# Mutating a minibinder against a DUF5666 domain-containing protein

Target, a DUF5666 domain-containing protein (possibly one domain of it): MASAPKAFYRAALPTALTAVYTVPAAGQAVITNIVATNSATTSASVTVRLGGVPLLANVGIAPHGVLTLDVRQVLNAGDKIEVQGNAAQALTHISGVEVS

Starting minibinder, 83 residues: SRRRAFEEFLARVESVLVRDSDGISPSVFRSIARNILALFEAGDFETAERNFEYLLSIGYKVSPETLEEFRREFRRRIREAES

Modelled complex:
Amino acid sequence: MASAPKAFYRAALPTALTAVYTVPAAGQAVITNIVATNSATTSASVTVRLGGVPLLANVGIAPHGVLTLDVRQVLNAGDKIEVQGNAAQALTHISGVEVS
Amino acid sequence: SRRRAFEEFLARVESVLVRDSDGISPSVFRSIARNILALFEAGDFETAERNFEYLLSIGYKVSPETLEEFRREFRRRIREAES
């Protein structure tokens, strides 16, 4: 059994709900940190789904705001991380450990 | 101040919601609450309320009466800020 730190996603939130990571067959992942930022002067939103279930469901991010989640969310083989935002200035960083 | 009173309200909500759950940690609650406060100060009350309802929805063993009390107080503070 091996584990390695991994940046699962680090970019602007797409405006359509998009799968950005799928856990490899015979593997697992643990999400340990999610940060969402909004550099705009108006509010933005973030959705994060893990294994098809919303962890963040259309949660607002204040102008110039930051949302930080320290978590321990397990993903099993085939589970996806899906993300969505509503503004080009809304970005997210999703980090954790991939276990194989 | 209005900001301080709202922060104190959110702290009371935290103390009740974050008791026995592995579903939300105090740091997650505080991060979302900080955003609620910023949205409230920016006058985006619709988004602030949406975020507050999200916090209430994520699954603690809190009585419906207590949740409704929190909603009632949240809405009161919004209405005061709008007037």
């Amino acid at each position: 059994m091996a584990s390695a730190p991994k940046a699962f996603y680090r970019a602007a939130l797409p405006t359509a709900l998009t799968a950005v990571y799928t856990v490899p067959a015979a593997g697992q992942a643990v999400i340990t940190n999610i940060v969402a930022t909004n550099s705009a002067t108006t509010s933005a939103s973030v959705t994060v789904r893990l294994g098809g279930v919303p962890l963040l469901a259309n949660v607002g991010i204040a102008p110039h705001g930051v949302l930080t989640l320290d978590v321990r969310q397990v993903l099993n083989a085939g589970d996806k991380i899906e993300v969505q935002g509503n503004a080009a200035q809304a970005l997210t960083h999703i980090s954790g450990v991939e276990v194989s | 101040s209005r900001r301080r009173a709202f922060e104190e309200f959110l702290a009371r909500v935290e103390s009740v919601l974050v008791r026995d759950s592995d579903g939300i940690s105090p740091s997650v609650f505080r991060s979302i609450a900080r955003n609620i406060l910023a949205l409230f100060e920016a006058g985006d009350f619709e988004t602030a309320e949406r975020n507050f309802e999200y916090l209430l929805s994520i699954g603690y063993k809190v009585s419906p009466e207590t949740l409704e009390e929190f909603r009632r107080e949240f809405r009161r503070r919004i209405r005061e800020a709008e007037s």

The site lay mainly on target strands L55–I61 and G65–D70, with loop residues S43 and A62. It offered both nonpolar side chains and backbone groups available for hydrogen bonding.

From binder helix 2, S31 and N35 hydrogen-bonded to that backbone, while V28, I32 and L39 packed against target L69, L67 and A62, respectively. Helix 3 added backbone bonds through R50, N51 and Y54, and loop residue D44 bonded to target S43.

All structures here were modeled, and the effects on binding are estimates that no experiment has tested. Each trial mutated the incumbent, the best design so far, and was compared with it. Residues belong to the binder unless marked as the target's.

## Trial 1: S31->W and N35->K

S31->W with N35->K gave a much poorer predicted binder. S31 had hydrogen-bonded to the backbone of target T68, and N35 to that of target A62 and V66. The variant could not be placed reliably, perhaps because a bulky indole and a long cation could not reproduce those bonds.

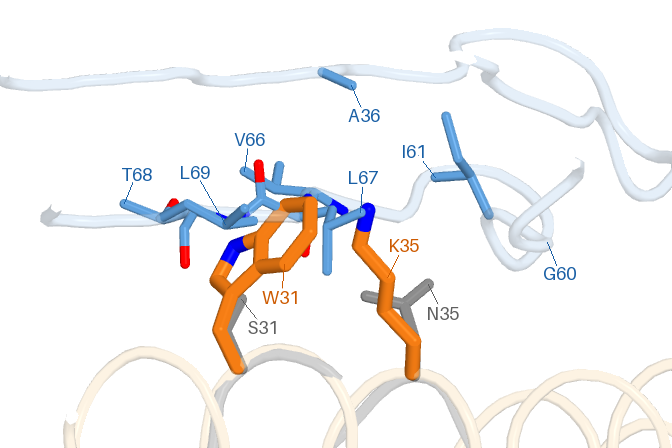
S31->W and N35->K overlaid on the incumbent's pose near target V66–T68, with old side chains gray, new ones orange and target residues blue. Only one of the repeated predictions is pictured each time, with dashes for its possible hydrogen bonds; the description keeps to bonds found in a majority of the models.

## Trial 2: S27->E and N51->H

S27->E and N51->H were predicted to destabilize the complex greatly, leaving its geometry uncertain. S27 had only grazed the target, whereas N51 had bonded to the backbone of target G60. Replacing that amide with a ring was the likelier cause, though neither mutation was tested alone.

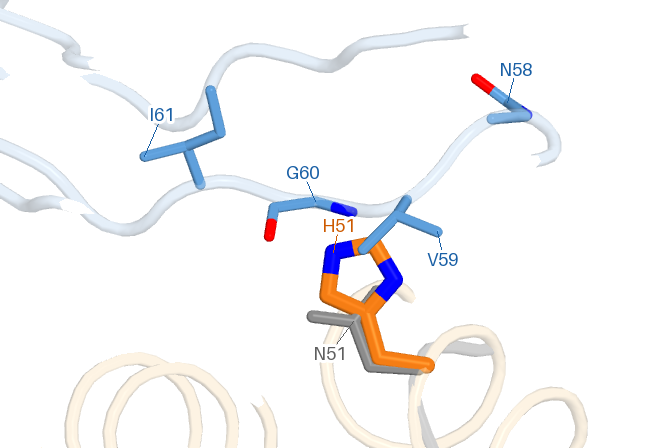
N51->H overlaid on the incumbent's pose beside target N58–I61.

## Trial 3: N35->R and R50->Y

With N35->R and R50->Y, predicted binding was far poorer, and no dependable pose emerged. Both helices lost a residue that had bonded to the target backbone, in R50's case at target N58. Arginine may have been too long for the space N35 occupied.

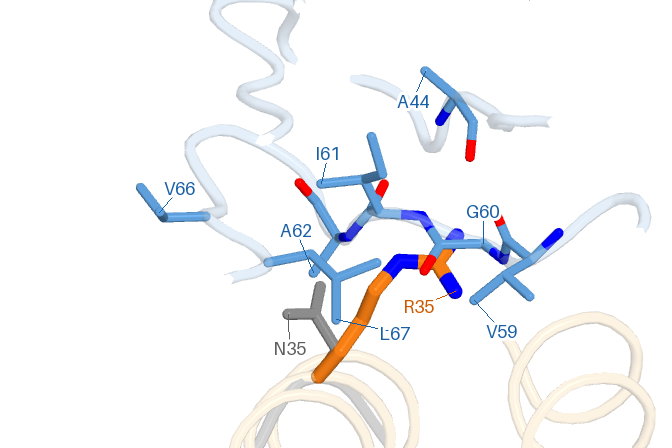
N35->R superimposed on the incumbent's pose near target A62 and V66.

## Trial 4: V13->S and Y54->F

V13->S and Y54->F were predicted to stabilize the complex, and both were carried forward. Without its hydroxyl, residue 54 lost a bond to the backbone of target L55, but it kept packing against target L56 and V59 and added target A57. A plain aromatic ring plausibly suited this nonpolar patch. Position 13, in helix 1, made no lasting target contact, though it could have contributed indirectly.

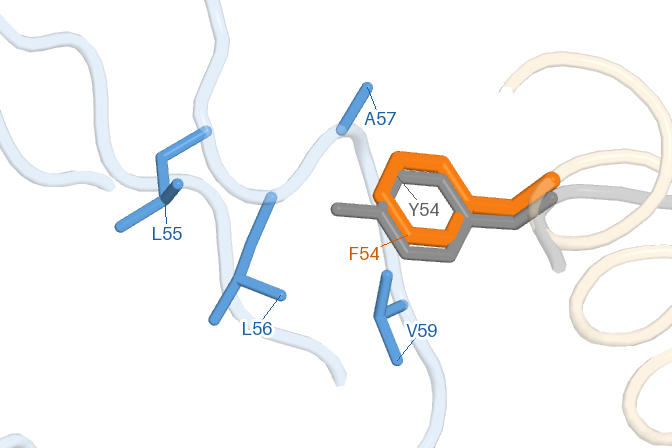
Y54->F against target L55, L56, A57 and V59.

## Trial 5: R50->H and L56->I

R50->H plus L56->I made a poorer predicted binder. Histidine kept the backbone bond to target N58 but lost arginine's packing there, suggesting that the long side chain offered more than a hydrogen bond. Binder position 56, in helix 3, had no steady contact in either form.

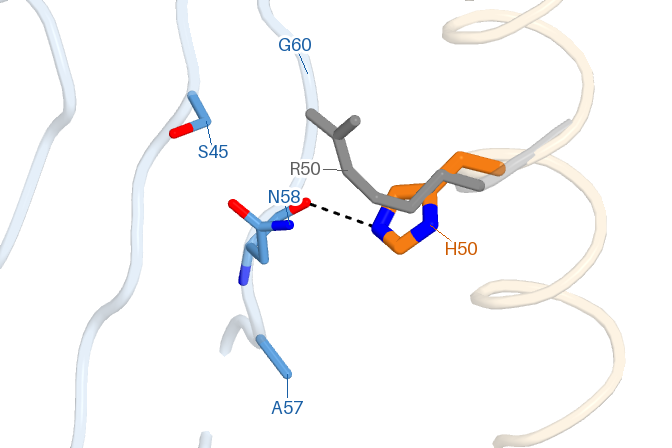
R50->H beside target A57 and N58.

## Trial 6: A38->W and N51->L

A38->W and N51->L were predicted to be strongly destabilizing, and the binder's placement became unreliable. Leucine's side chain could not replace N51's hydrogen bond to target G60. Tryptophan also added considerable bulk where A38 had just brushed target A62.

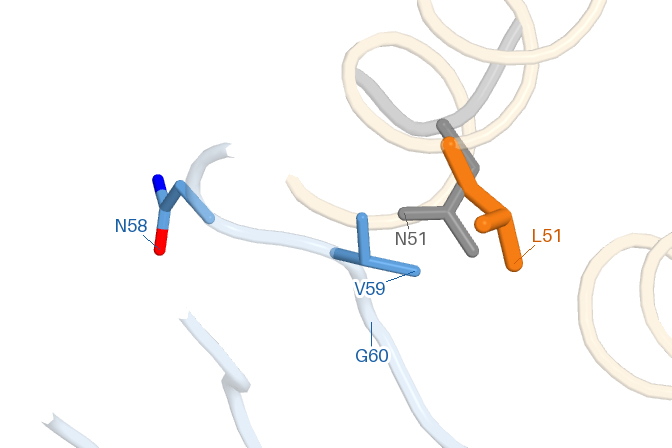
N51->L near target N58, V59 and G60.

## Trial 7: N35->Q and I36->T

N35->Q with I36->T gave a better predicted binder, which became the incumbent. Glutamine, an amide longer by one methylene, preserved the backbone bonds to target A62 and V66 and the packing against target I61. Position 36 made no persistent contact before or after.

Nearby, I32 gained packing against target V59 as N51 lost it, and L39 reached target G60. Helix 2 may have settled more favorably, through either mutation or both.

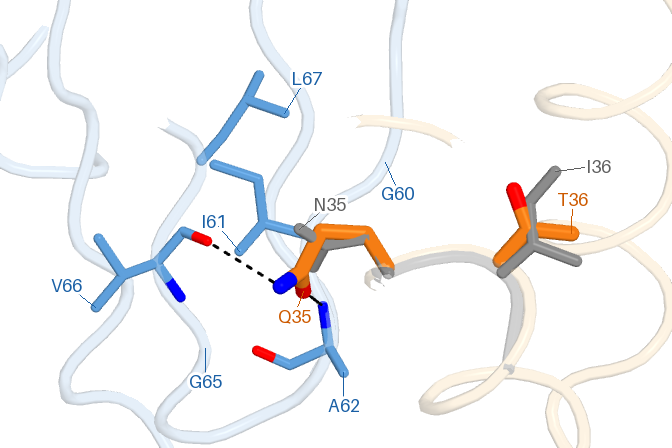
N35->Q and I36->T with target I61, A62 and V66.

## Trial 8: S27->K and F54->V

S27->K and F54->V left predicted stability essentially unchanged, so the incumbent stayed. Residue 27 still only skimmed target D70. Valine retained packing against target V59 but lost target L56 and A57; the contacts did not explain why this cost so little.

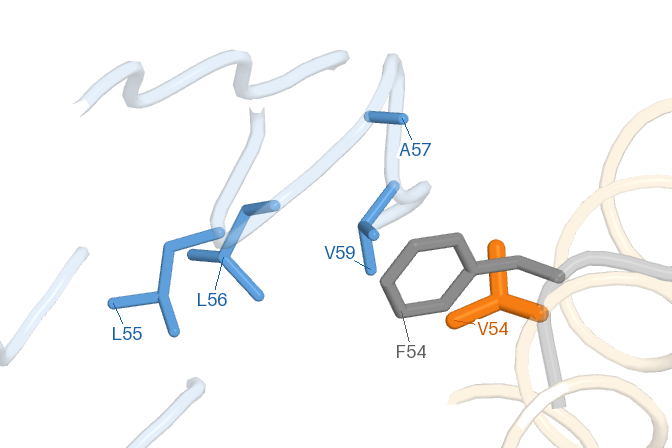
F54->V facing target L56, A57 and V59.

## Trial 9: Q35->Y and R50->S

Q35->Y and R50->S produced a far poorer predicted binder. Tyrosine added packing against target L67 but lost the bond to target V66, while serine bonded to target N58 without packing there. T47 and F54 gained contacts, but S31, I32 and L39 lost some, suggesting an unfavorable shift of helix 2.

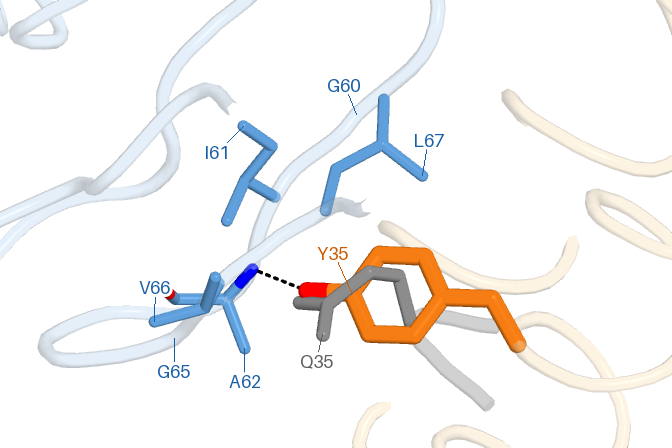
Q35->Y among target I61, A62, V66 and L67.

## Trial 10: S31->Y and Q35->I

Together, S31->Y and Q35->I were predicted to destabilize the complex severely. No trustworthy pose remained to inspect. Isoleucine lacked the amide for bonding to target A62 and V66, and tyrosine may have crowded target T68.

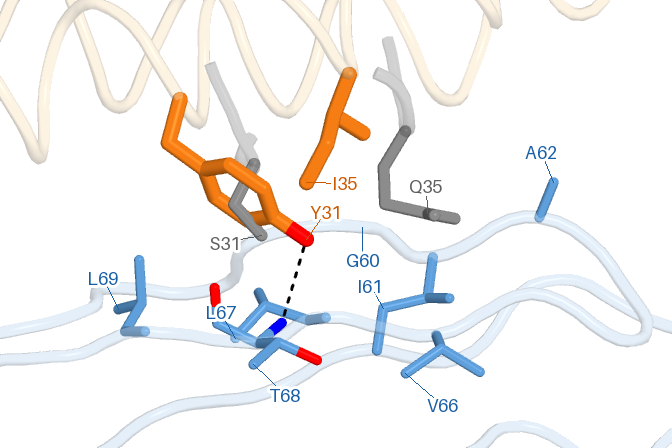
Q35->I and S31->Y near target A62, V66 and T68.

## Trial 11: S31->L and L39->N

S31->L and L39->N made predicted binding much poorer. Leucine lost the backbone bond to target T68, and asparagine gave up L39's packing against target G60 and A62. V28, I32 and Q35 also lost packing, despite gains at E46 and T47. A polar contact had become nonpolar and a nonpolar one polar, apparently loosening helix 2 from the target.

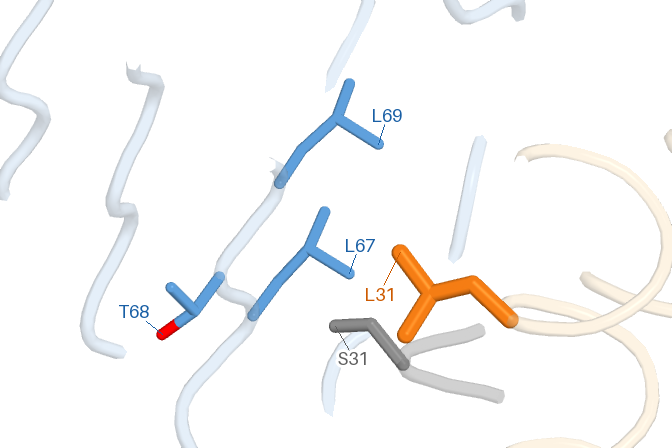
S31->L alongside target L67, T68 and L69.

## Trial 12: S27->N and L39->W

The S27->N, L39->W variant was a much poorer predicted binder, with no well-defined placement. S27 had been peripheral, but L39 had rested against target G60 and A62. Such small residues let a partner approach the backbone closely, possibly leaving too little room for tryptophan.

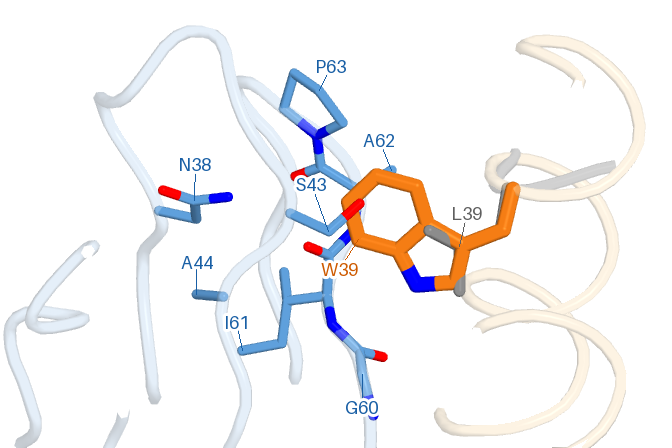
L39->W overlaid on the incumbent's pose near target G60–P63.

## Trial 13: Q35->R and F54->Y

Q35->R and F54->Y were predicted to destabilize the complex sharply, and no credible pose was found. Tyrosine at 54 had been compatible with the starting interface, which pointed toward arginine as a poor substitute for the amide facing target A62 and V66.

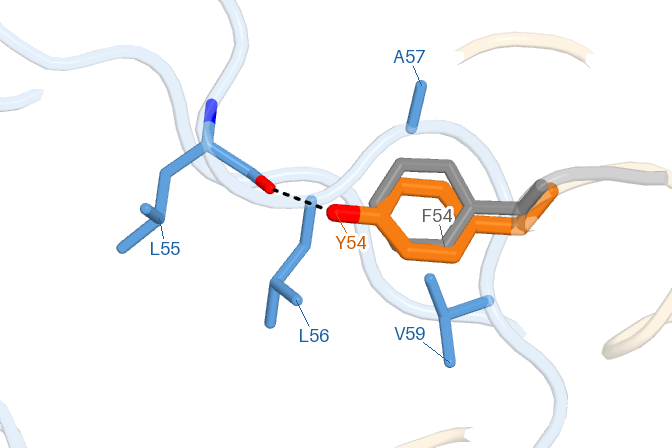
F54->Y beside target L55–A57 and V59.

## Trial 14: R50->Y and N51->D

Combining R50->Y with N51->D yielded a far poorer predicted binder. Tyrosine packed against target N58 but lost the backbone bond. Aspartate kept N51's contacts with target G60 and added target V59. The lost bond, or the cost of removing water from a carboxylate, could have been responsible.

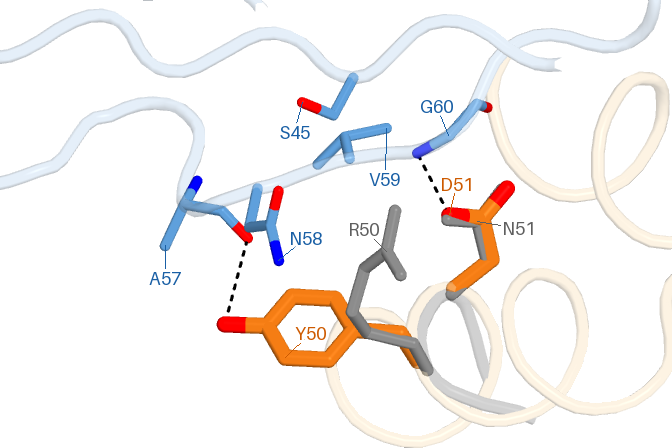
N51->D and R50->Y along target N58–G60.

## Trial 15: F54->V and F74->L

For F54->V with F74->L, the prediction was a large destabilization. Valine only grazed target A57 and V59, and new contacts from S27 and L39 did not compensate. Since F54->V had been tolerated in trial 8, F74->L may have disturbed the binder's own fold from helix 4, where it had no steady target contact.

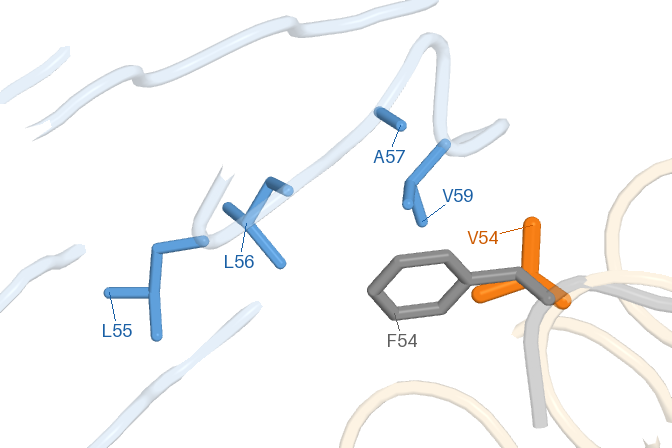
F54->V opposite target L56, A57 and V59.

## Trial 16: S31->F and D44->Y

S31->F and D44->Y resulted in a poorer predicted binder. Phenylalanine replaced the hydrogen bond to target T68 with packing. Tyrosine traded the bond to target S43 for one to the backbone of target T41, and lay against target T42, S43 and P63. The added packing seemingly did not repay the loss of the original bonds.

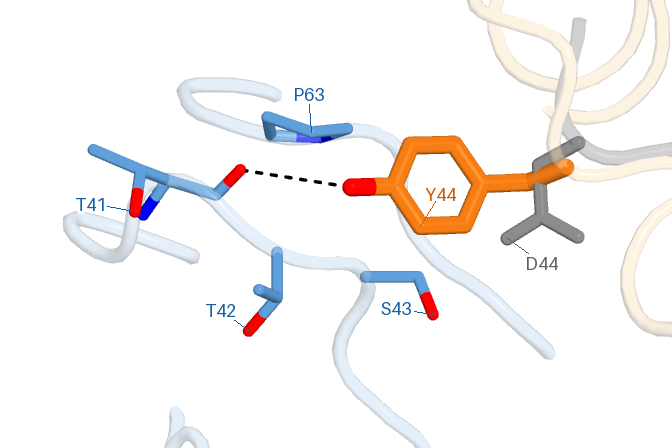
D44->Y with target T41–S43 and P63.

## Trial 17: S31->G and Q35->R

S31->G and Q35->R were predicted to destabilize the complex heavily, and the pose was again uncertain. Glycine, which tends to weaken helices, removed the hydroxyl facing target T68. Arginine at 35 had now accompanied a large loss with three different partner mutations, strengthening the case against it.

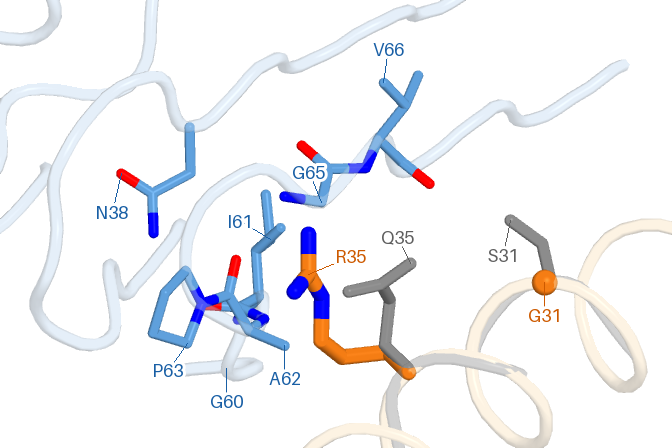
Q35->R and S31->G superimposed on the incumbent's pose near target A62 and V66.

## Trial 18: N51->D and F54->I

With N51->D and F54->I, the design was a poorer predicted binder. Aspartate again preserved the contacts with target G60, so any penalty there may have come from its charge. Isoleucine reached target V59 but missed target L56 and A57, which the ring had covered.

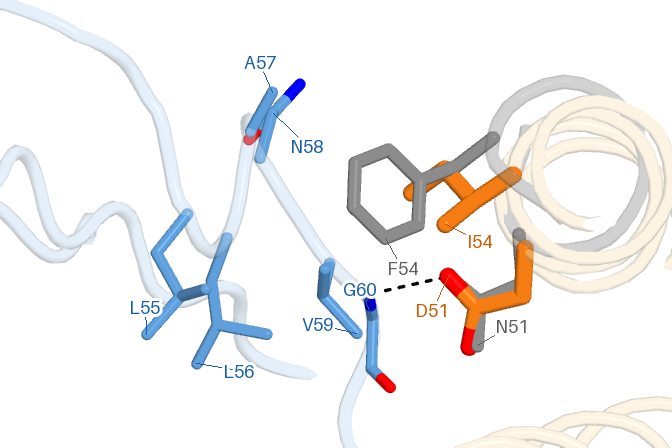
F54->I and N51->D along target L55–G60.

## Trial 19: A38->M and F54->D

A38->M and F54->D were predicted to destabilize the complex. Methionine gained packing against target A62, but aspartate made only glancing contact with target A57–V59. Putting a short, charged side chain on this largely nonpolar patch probably outweighed any gain.

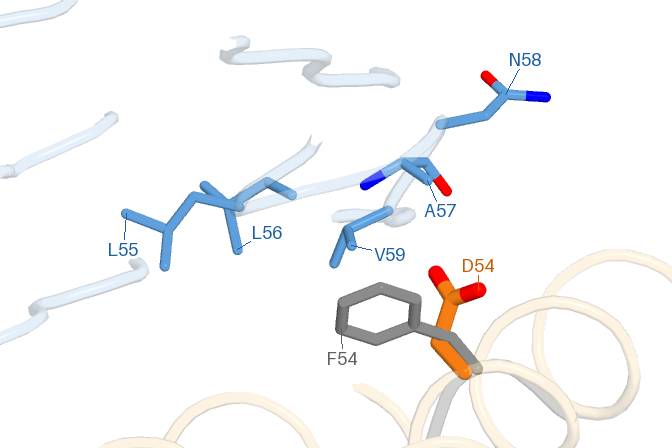
F54->D near target L55–V59.

## The final design

The best design came from trial 7. It carried V13->S, N35->Q, I36->T and Y54->F, had a confidently modeled interface, and was a far better predicted binder than the start.

Final sequence: SRRRAFEEFLARSESVLVRDSDGISPSVFRSIARQTLALFEAGDFETAERNFEFLLSIGYKVSPETLEEFRREFRRRIREAES

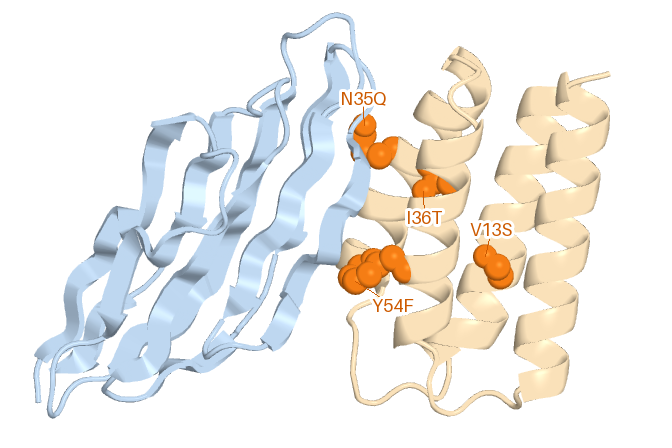
The final complex, with the target pale blue, the binder pale orange and side chains that differ from the start as orange spheres.

## What this target wants from a binder

The predictions favored two helices that hydrogen-bonded to the target's backbone and packed against the surrounding nonpolar surface. Because mutations came in pairs, the preferences at single positions remain inferences.

The favored polar contacts were a small hydroxyl at 31 for target T68, glutamine at 35 for target A62 and V66, and a neutral amide at 51 for target G60. At 50, only arginine among the residues tried both bonded to and packed against target N58. D44 supplied a further bond to target S43.

For packing, the predictions favored aliphatic V28, I32 and L39 against target L69, V59 and G60/A62, respectively. Phenylalanine at 54 spanned target L56, A57 and V59, although valine was tolerated in one pairing.

They disfavored bulky residues or glycine at 31, cations or hydrophobic residues at 35, tryptophan or asparagine at 39, and aspartate at 51 or 54. Extra packing gained at the expense of the existing backbone bonds generally came with poorer predicted binding, the exception being the pair that removed the hydroxyl at 54.